# Side-chain changes in a nanobody designed against a PTS mannose transporter subunit

The target was subunit IIAB of the PTS mannose transporter from *Companilactobacillus*, possibly just one domain of it. The binder was a 123-residue nanobody, numbered sequentially rather than by an antibody scheme.

Target sequence: MQTTNLVNEKNVILHLKAKNQRDAVVEIVKILVRNGYVKDESEFVRDVLDREKFTTTGIGNGIAIPHGKSKGVIQSTVIFARSDYGIDWNSLDDKPVYNIFLMAINSNDEADVHLHQLARLSEKMMDDNFVKAFEAGNNVPDLVKILNGEKDKA

Starting nanobody: QVQLVESGGGLAKPGGSLRLSCVATGTNLIILTRGWYRQAPGKDRELVAEIARKEPPKYADSVKGRFTISRDDAKNAVYLQMSDLKSEDTAVYYCNIKATPILSTDRDVDDYWGQGTRVTVSS

The predicted pose of the binder on its target:
Amino acid sequence: MQTTNLVNEKNVILHLKAKNQRDAVVEIVKILVRNGYVKDESEFVRDVLDREKFTTTGIGNGIAIPHGKSKGVIQSTVIFARSDYGIDWNSLDDKPVYNIFLMAINSNDEADVHLHQLARLSEKMMDDNFVKAFEAGNNVPDLVKILNGEKDKA
Amino acid sequence: QVQLVESGGGLAKPGGSLRLSCVATGTNLIILTRGWYRQAPGKDRELVAEIARKEPPKYADSVKGRFTISRDDAKNAVYLQMSDLKSEDTAVYYCNIKATPILSTDRDVDDYWGQGTRVTVSS
Repeated sequence: MQTTNLVNEKNVILHLKAKNQRDAVVEIVKILVRNGYVKDESEFVRDVLDREKFTTTGIGNGIAIPHGKSKGVIQSTVIFARSDYGIDWNSLDDKPVYNIFLMAINSNDEADVHLHQLARLSEKMMDDNFVKAFEAGNNVPDLVKILNGEKDKA
Repeated sequence: QVQLVESGGGLAKPGGSLRLSCVATGTNLIILTRGWYRQAPGKDRELVAEIARKEPPKYADSVKGRFTISRDDAKNAVYLQMSDLKSEDTAVYYCNIKATPILSTDRDVDDYWGQGTRVTVSS
């Protein structure tokens, strides 16, 4: 199983302006509302931040995977955001986050293809060559190809 | 599948030292705590030492000042440095983690246990 279609181009933010975790989640969720994936910004932001209180989603290597399951999610999706600044995420390696994969999960989705694809993506983030190619990406089409598992983006 | 692999047990003399290691493999988990428990013959399993991120370690009173728990996040490992060993430290030592899946909307915390490593302290 591949990560094909994990991220579409409209769900990529390359220069996130937020300087802290809460503002980052708010900025990202506003895009999901604008793109028709989330109907209630405040409800979904609360759900994501409540999940973060349970345990961090900062998995190391500058990556966070915030997520929430809510009735306010119209359609399950993943949105990628990159920050030029380090954001404190209480990460497992005690380092700041620069790359954020936020997953919005419709409350009626039980076993979602996106959850499986995101788990596979997190495994790839341990591959030095994938991380180098991913971090070198500086435009939306190239990053989408890399994230969706399209070949040869070294 | 999560596996916890302990090593470092063995025979020691009173006053001696041993270092236990535990490495977690094959995990897609957020680990909340790492710890060491021990079980002497005929006794219940008891906590020896426990460490969580950004909290001071916790120790059983019987080992304070003699044992030190530490972790190496890069190796996904936890260690127990045992110094000034006593005969009453003789036990099987078990590695434990309390963890939740990386992508979890259920917020469940589960315990995972190693197979145990034997420590014998005798003259």

The target site combined helical residues (including Arg51, Phe54 and Ser122), strand residues (including His67, Lys69 and Met103) and loop residues (including Thr55, Ile65, Asn90, Leu92 and Asp94). All structures and outcomes here were computed predictions, not laboratory measurements. Each step changed the nanobody and was compared with the parent sequence, the best design up to that point.

## Step 1: positions 30 and 107

The changes p.Ile30Asp + p.Arg107Ile, in CDR1 and CDR3, gave much lower predicted affinity. No binding arrangement could be modelled with confidence. Ile30 had rested against target Thr55 and Leu92, and Arg107 against target Phe54. Placing a charge beside a leucine may have been costly, although the two changes were not separated.

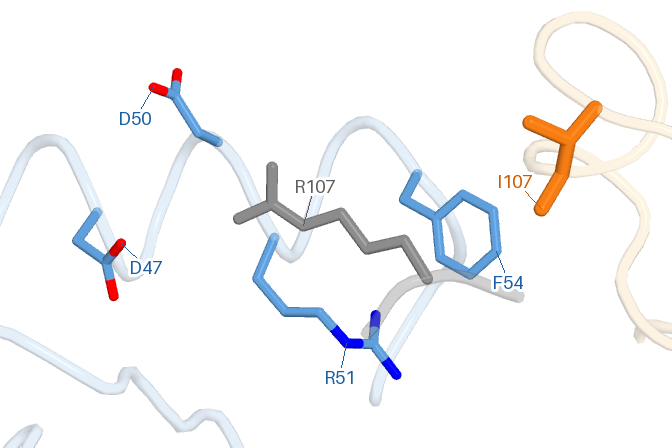
The change p.Arg107Ile overlaid on the parent's pose near target Arg51 and Phe54, with the old side chain gray, the new one orange and target residues blue. Throughout, dashed lines are the polar contacts of just the one model drawn; a bond that most other predictions lack is treated as absent in the text.

## Step 2: positions 102 and 103

With p.Ile102Val + p.Leu103Ile in CDR3, predicted affinity was higher. Val102 preserved the backbone hydrogen bond to target Arg51 and the contact with target Ile65. Ile103 still touched target Ile65, His67 and Leu118 but lost Leu115, while binder Asn28 gained target Glu123. Compact, branched side chains may have fitted this largely nonpolar surface better. Both changes were carried forward.

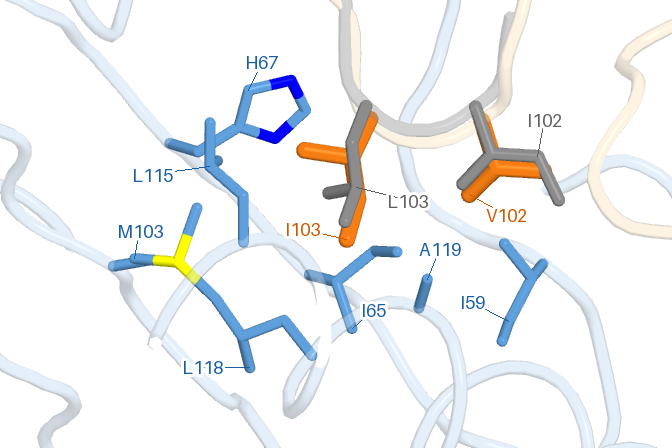
The changes p.Ile102Val + p.Leu103Ile near target Ile65, His67, Leu115 and Leu118.

## Step 3: positions 28 and 107

Introducing p.Asn28Ser + p.Arg107Tyr, in CDR1 and CDR3, raised predicted affinity. Ser28 gave up asparagine's hydrogen bonds to target Ser122 and Glu123 and only grazed the surface. Tyr107, like the arginine, lay against target Arg51 and Phe54, plausibly offering an aromatic face without a competing positive charge. Binder Val102 gained target Ser122, and binder Ile103 exchanged target Ile65 for Met103. This variant became the parent sequence.

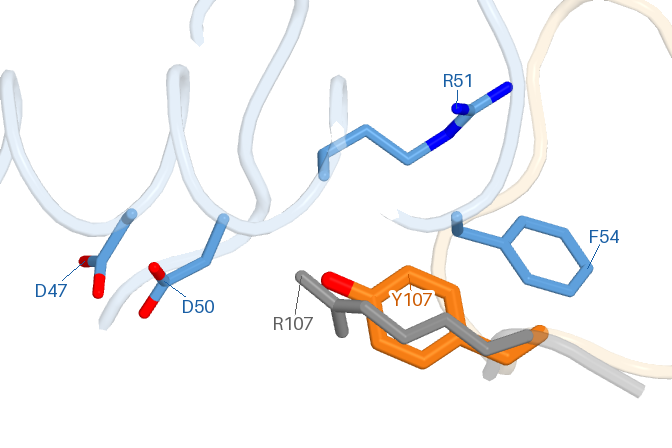
The change p.Arg107Tyr near target Asp50, Arg51 and Phe54.

## Step 4: positions 34, 102 and 104

For p.Arg34Met + p.Val102Ile + p.Ser104Asp, predicted affinity was far lower. The nanobody adopted a different pose. CDR1 position 34 made no stable target contact in either form. In CDR3, Asp104 formed a salt bridge with target Arg51 and hydrogen bonds with target His67, but Ile102 lost valine's hold on target Arg51, Ser122 and Met126. An attractive new ion pair apparently could not offset the rearrangement.

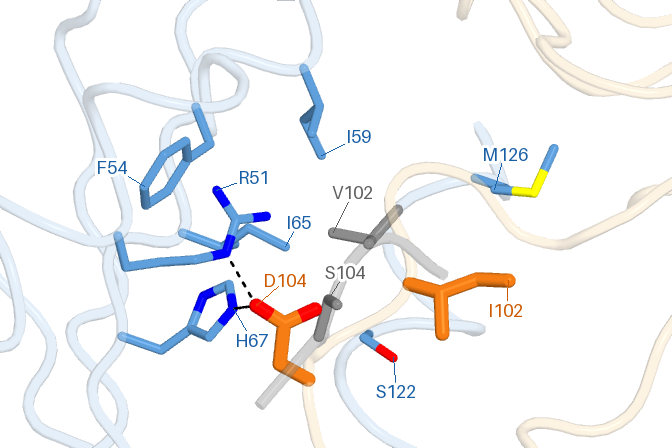
The changes p.Val102Ile + p.Ser104Asp near target Arg51, His67, Ser122 and Met126.

## Step 5: positions 100, 102 and 107

The CDR3 combination p.Thr100Ile + p.Val102Met + p.Tyr107Val lowered predicted affinity. As the pose shifted, positions 100 and 107 both left target Phe54, Ile100 for target Ile59 and Val107 for target Leu115 and Ala119. The backbone hydrogen bond at position 102 moved from target Arg51 to His67. Nonpolar side chains thus found new partners, seemingly at the expense of the loop's alignment.

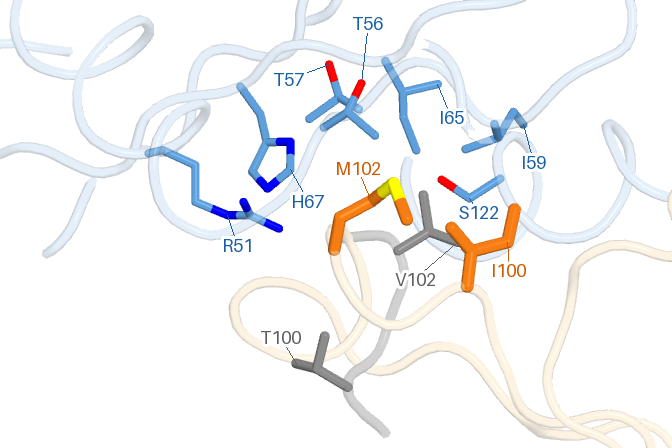
The changes p.Thr100Ile + p.Val102Met near target Arg51, Ile59, Ile65 and His67.

## Step 6: positions 32, 100 and 104

Combining p.Leu32Ile + p.Thr100His + p.Ser104Asn gave higher predicted affinity. In CDR1, Ile32 retained the contact with target Thr55. In CDR3, Asn104 kept the backbone hydrogen bonds to target Arg51 and His67, while His100 stayed against target Phe54 and added packing and a hydrogen bond with Thr55. A polar ring suits such neighbouring aromatic and hydroxyl groups, though histidine was not tested alone. All three changes entered the parent sequence.

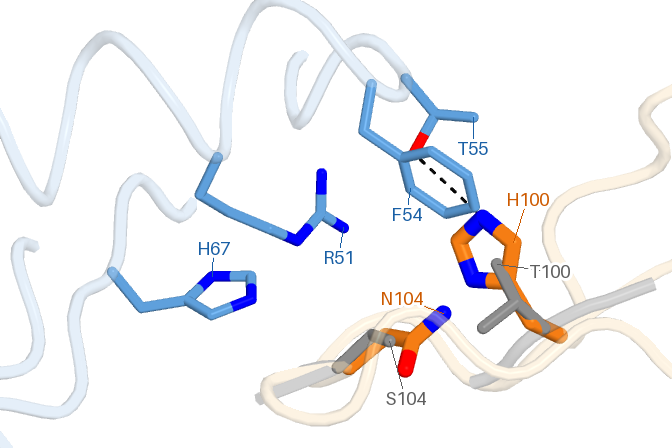
The changes p.Thr100His + p.Ser104Asn near target Arg51, Phe54, Thr55 and His67.

## Step 7: positions 53 and 107

After p.Arg53Leu + p.Tyr107Trp, predicted affinity was much lower. The complex could not be placed reliably. In CDR2, Arg53 had hydrogen-bonded to target Asn90 and Ser91, lain against Leu92 and formed a salt bridge with Asp94. Leucine could supply none of those polar interactions, and tryptophan added bulk where tyrosine had met target Arg51 and Phe54.

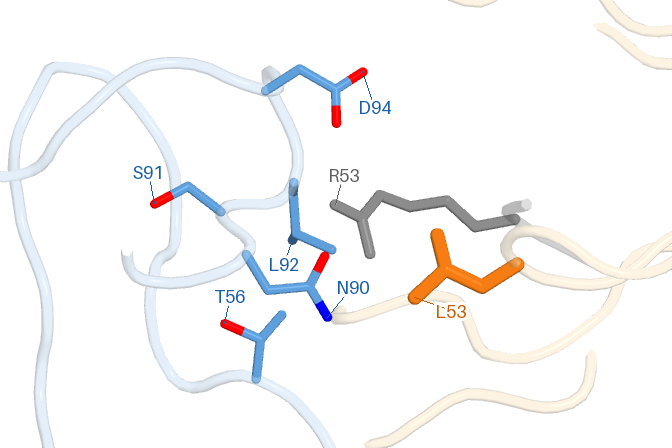
The change p.Arg53Leu overlaid on the parent's pose near target Asn90, Ser91, Leu92 and Asp94.

## Step 8: positions 28, 105 and 107

The set p.Ser28Phe + p.Thr105Trp + p.Tyr107Val produced a large fall in predicted affinity. Phe28 merely brushed target Ile59. In CDR3, Trp105 spread beyond threonine's partner, target Lys69, onto target His67, Met103, Ile105 and nearby residues. However, Val107 lost target Arg51, and binder Ile32, Val102 and Ile103 lost target Thr55, Ser122 and Met103, respectively. Extensive local packing may have come at the cost of the wider fit.

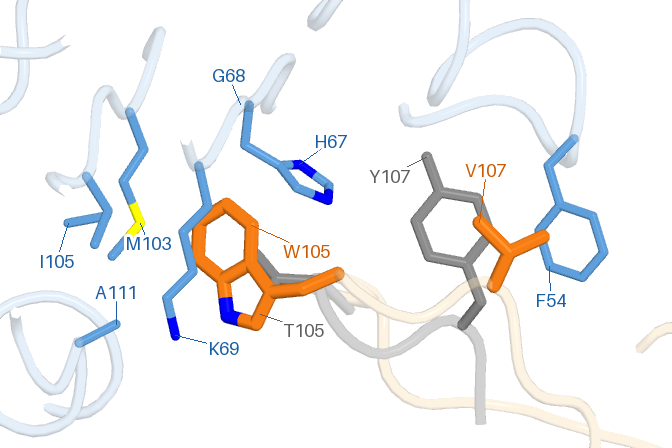
The changes p.Thr105Trp + p.Tyr107Val near target Phe54, His67, Lys69 and Met103.

## Step 9: positions 104 and 107

Making p.Asn104Gly + p.Tyr107Phe left predicted affinity far lower. No dependable complex emerged. Glycine could in principle keep the backbone bonds to target Arg51 and His67, but its flexibility may have loosened CDR3. Phenylalanine retained the ring that had faced target Arg51 and Phe54 while losing the hydroxyl. Either change could have mattered.

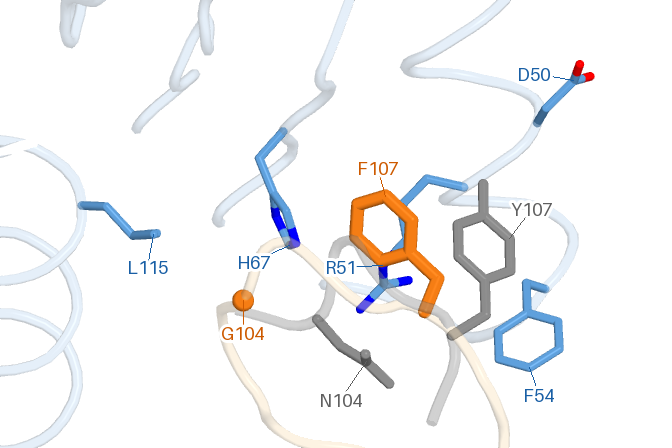
The changes p.Asn104Gly + p.Tyr107Phe near target Arg51, Phe54 and His67.

## Step 10: positions 32 and 53

With p.Ile32Met + p.Arg53Ala, predicted affinity dropped sharply. The binding geometry became uncertain. Methionine put a flexible chain where isoleucine had touched target Thr55. Alanine, short and uncharged, could not reproduce arginine's bonds to the target loop around Asn90 and Asp94, which was probably the greater loss.

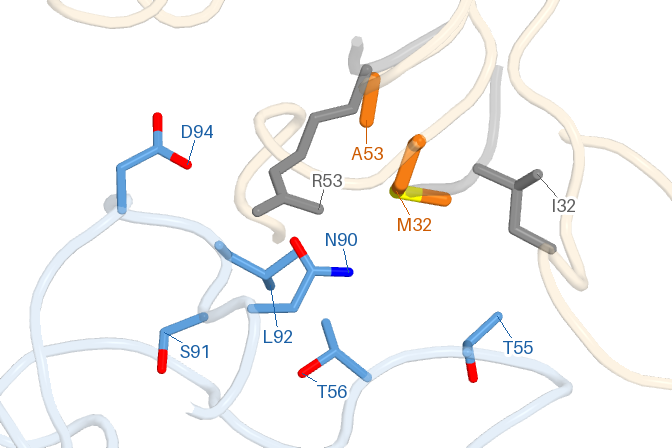
The changes p.Ile32Met + p.Arg53Ala overlaid on the parent's pose near target Thr55, Asn90 and Asp94.

## Step 11: positions 28 and 103

The pair p.Ser28Lys + p.Ile103Leu gave much lower predicted affinity. Its orientation on the target was unresolved. Ser28 had only skimmed target Met126, whereas Ile103 had met target His67, Met103 and Ser122. Leucine had supported an interface in the starting design, casting some suspicion on the lysine, but the contacts did not explain so large a decline.

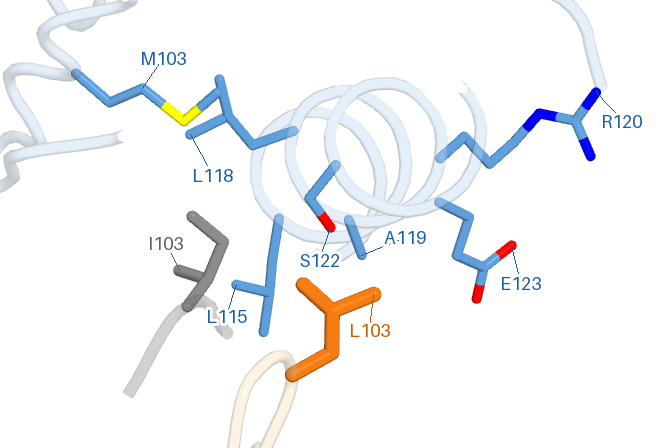
The change p.Ile103Leu overlaid on the parent's pose near target Met103, Leu118 and Ser122.

## Step 12: positions 100 and 107

When p.His100Arg + p.Tyr107Gln were introduced, predicted affinity fell steeply. No trustworthy arrangement was obtained. Both CDR3 rings that had touched target Phe54 were replaced by flexible polar chains, probably weakening that packing and endangering histidine's hydrogen bond to target Thr55.

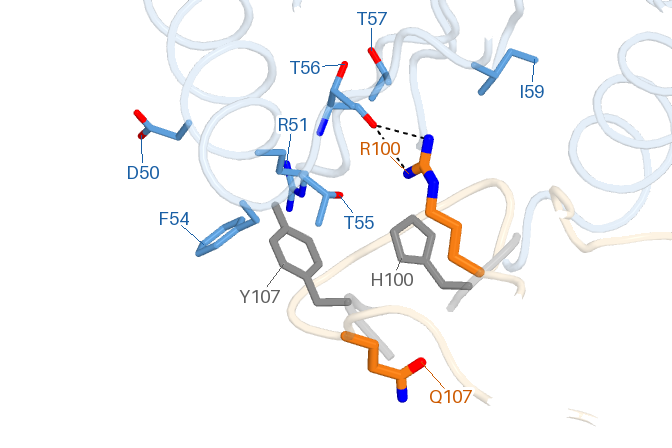
The changes p.His100Arg + p.Tyr107Gln near target Arg51, Phe54 and Thr55.

## Step 13: positions 100, 103 and 104

The reversions p.His100Thr + p.Ile103Leu + p.Asn104Ser resulted in lower predicted affinity. Ser104 maintained the backbone bonds to target Arg51 and His67. Leu103 lost target Ser122 but reached target Ile105, Leu118 and Ala119. Thr100 kept target Phe54 while losing both packing and hydrogen bonding with Thr55, which supported, without proving, a benefit from histidine.

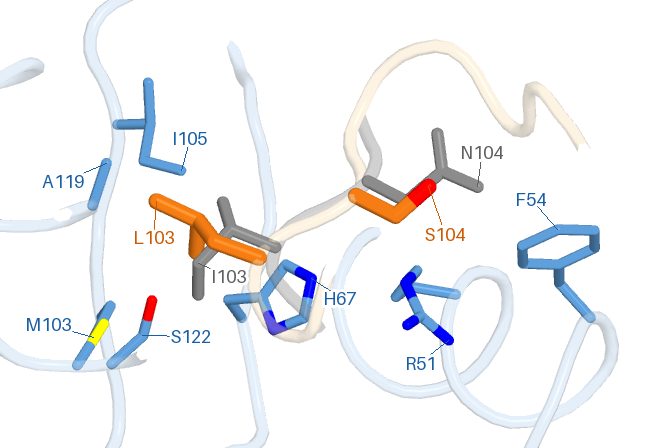
The changes p.Ile103Leu + p.Asn104Ser near target Arg51, His67, Met103 and Ser122.

## Step 14: positions 53 and 105

For p.Arg53Ser + p.Thr105Ser, predicted affinity was far below the parent's. The nanobody could not be positioned with confidence. Serine at 53 could form hydrogen bonds but lacked the reach and charge to pair with target Asp94. Serine at 105 removed a methyl group beside target Lys69, presumably a smaller disturbance.

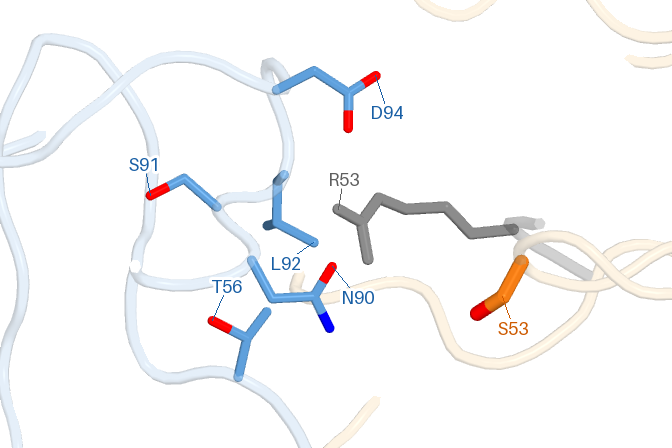
The change p.Arg53Ser overlaid on the parent's pose near target Asn90, Ser91 and Asp94.

## Step 15: positions 53 and 107

Substituting p.Arg53Met + p.Tyr107Asp greatly lowered predicted affinity. The modelled complex was unreliable. Methionine approached arginine's length but lacked its charged, hydrogen-bonding tip for the target's Asn90 and Asp94. Aspartate might have attracted target Arg51, yet offered little surface to target Phe54.

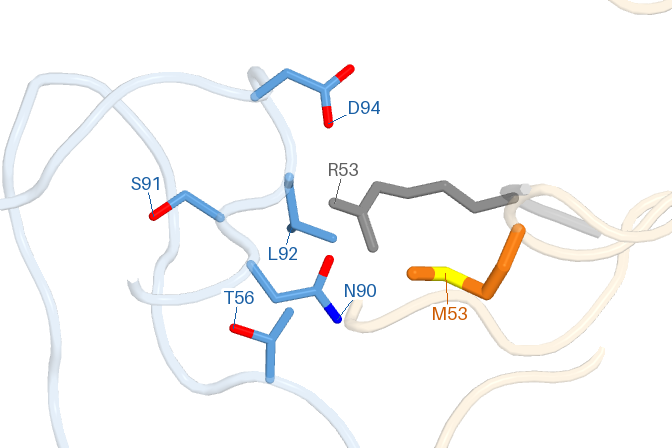
The change p.Arg53Met overlaid on the parent's pose near target Asn90, Leu92 and Asp94.

## Step 16: positions 30, 100 and 104

With p.Ile30Phe + p.His100Glu + p.Asn104Phe, predicted affinity was much lower. No well-defined binding mode resulted. Ile30 had only lightly touched target Ile59 and Leu92. Glutamate replaced a ring with a charge beside target Phe54, and Phe104 may have crowded the backbone bonds to target Arg51 and His67. The individual effects remained unknown.

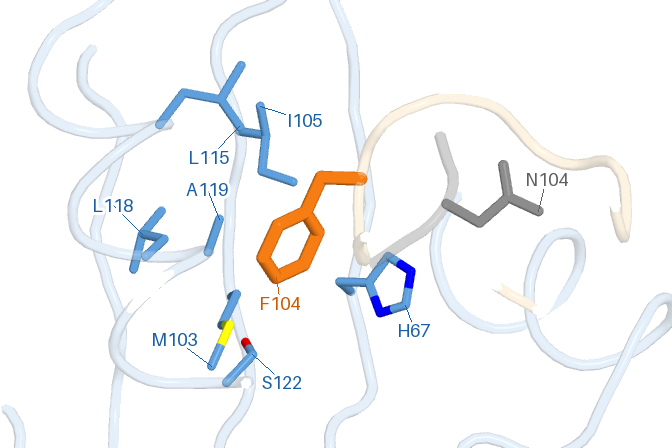
The change p.Asn104Phe near target His67, Met103, Leu115 and Leu118.

## The resulting design

The best design came from step 6 and carried p.Asn28Ser + p.Leu32Ile + p.Thr100His + p.Ile102Val + p.Leu103Ile + p.Ser104Asn + p.Arg107Tyr. Its predicted affinity was far higher than that of the starting nanobody, and its interface was modelled with moderate confidence.

Final sequence: QVQLVESGGGLAKPGGSLRLSCVATGTSLIIITRGWYRQAPGKDRELVAEIARKEPPKYADSVKGRFTISRDDAKNAVYLQMSDLKSEDTAVYYCNIKAHPVINTDYDVDDYWGQGTRVTVSS

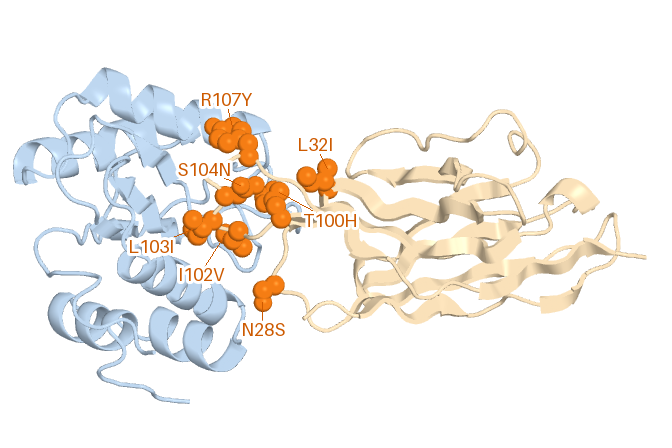
The final complex, with the target pale blue, the binder pale orange and side chains differing from the start as orange spheres.

## What the predictions favored

In CDR2, the predictions favored a long, positive hydrogen-bond donor at 53: arginine engaged the target's Asn90 to Asp94 loop, supported by binder Lys54. In CDR1, Ile32 supplied nonpolar contact with target Thr55.

In CDR3, they favored rings against target Phe54, with His100 also bonding to target Thr55 and Tyr107 also touching target Arg51. Compact, branched Val102 and Ile103 suited the surface formed by target Ile59, Ile65, Met103, Ser122 and Met126. A small, neutral, polar residue at 104 accompanied backbone bonds to target Arg51 and His67, and Thr105 rested against target Lys69.

The predictions argued against replacing Arg53 or Tyr107, placing charges at 100, enlarging 102 or 105, and using glycine, aspartate or phenylalanine at 104. Because every step combined changes, these preferences remained inferences. New local contacts were favored when the existing network survived around them.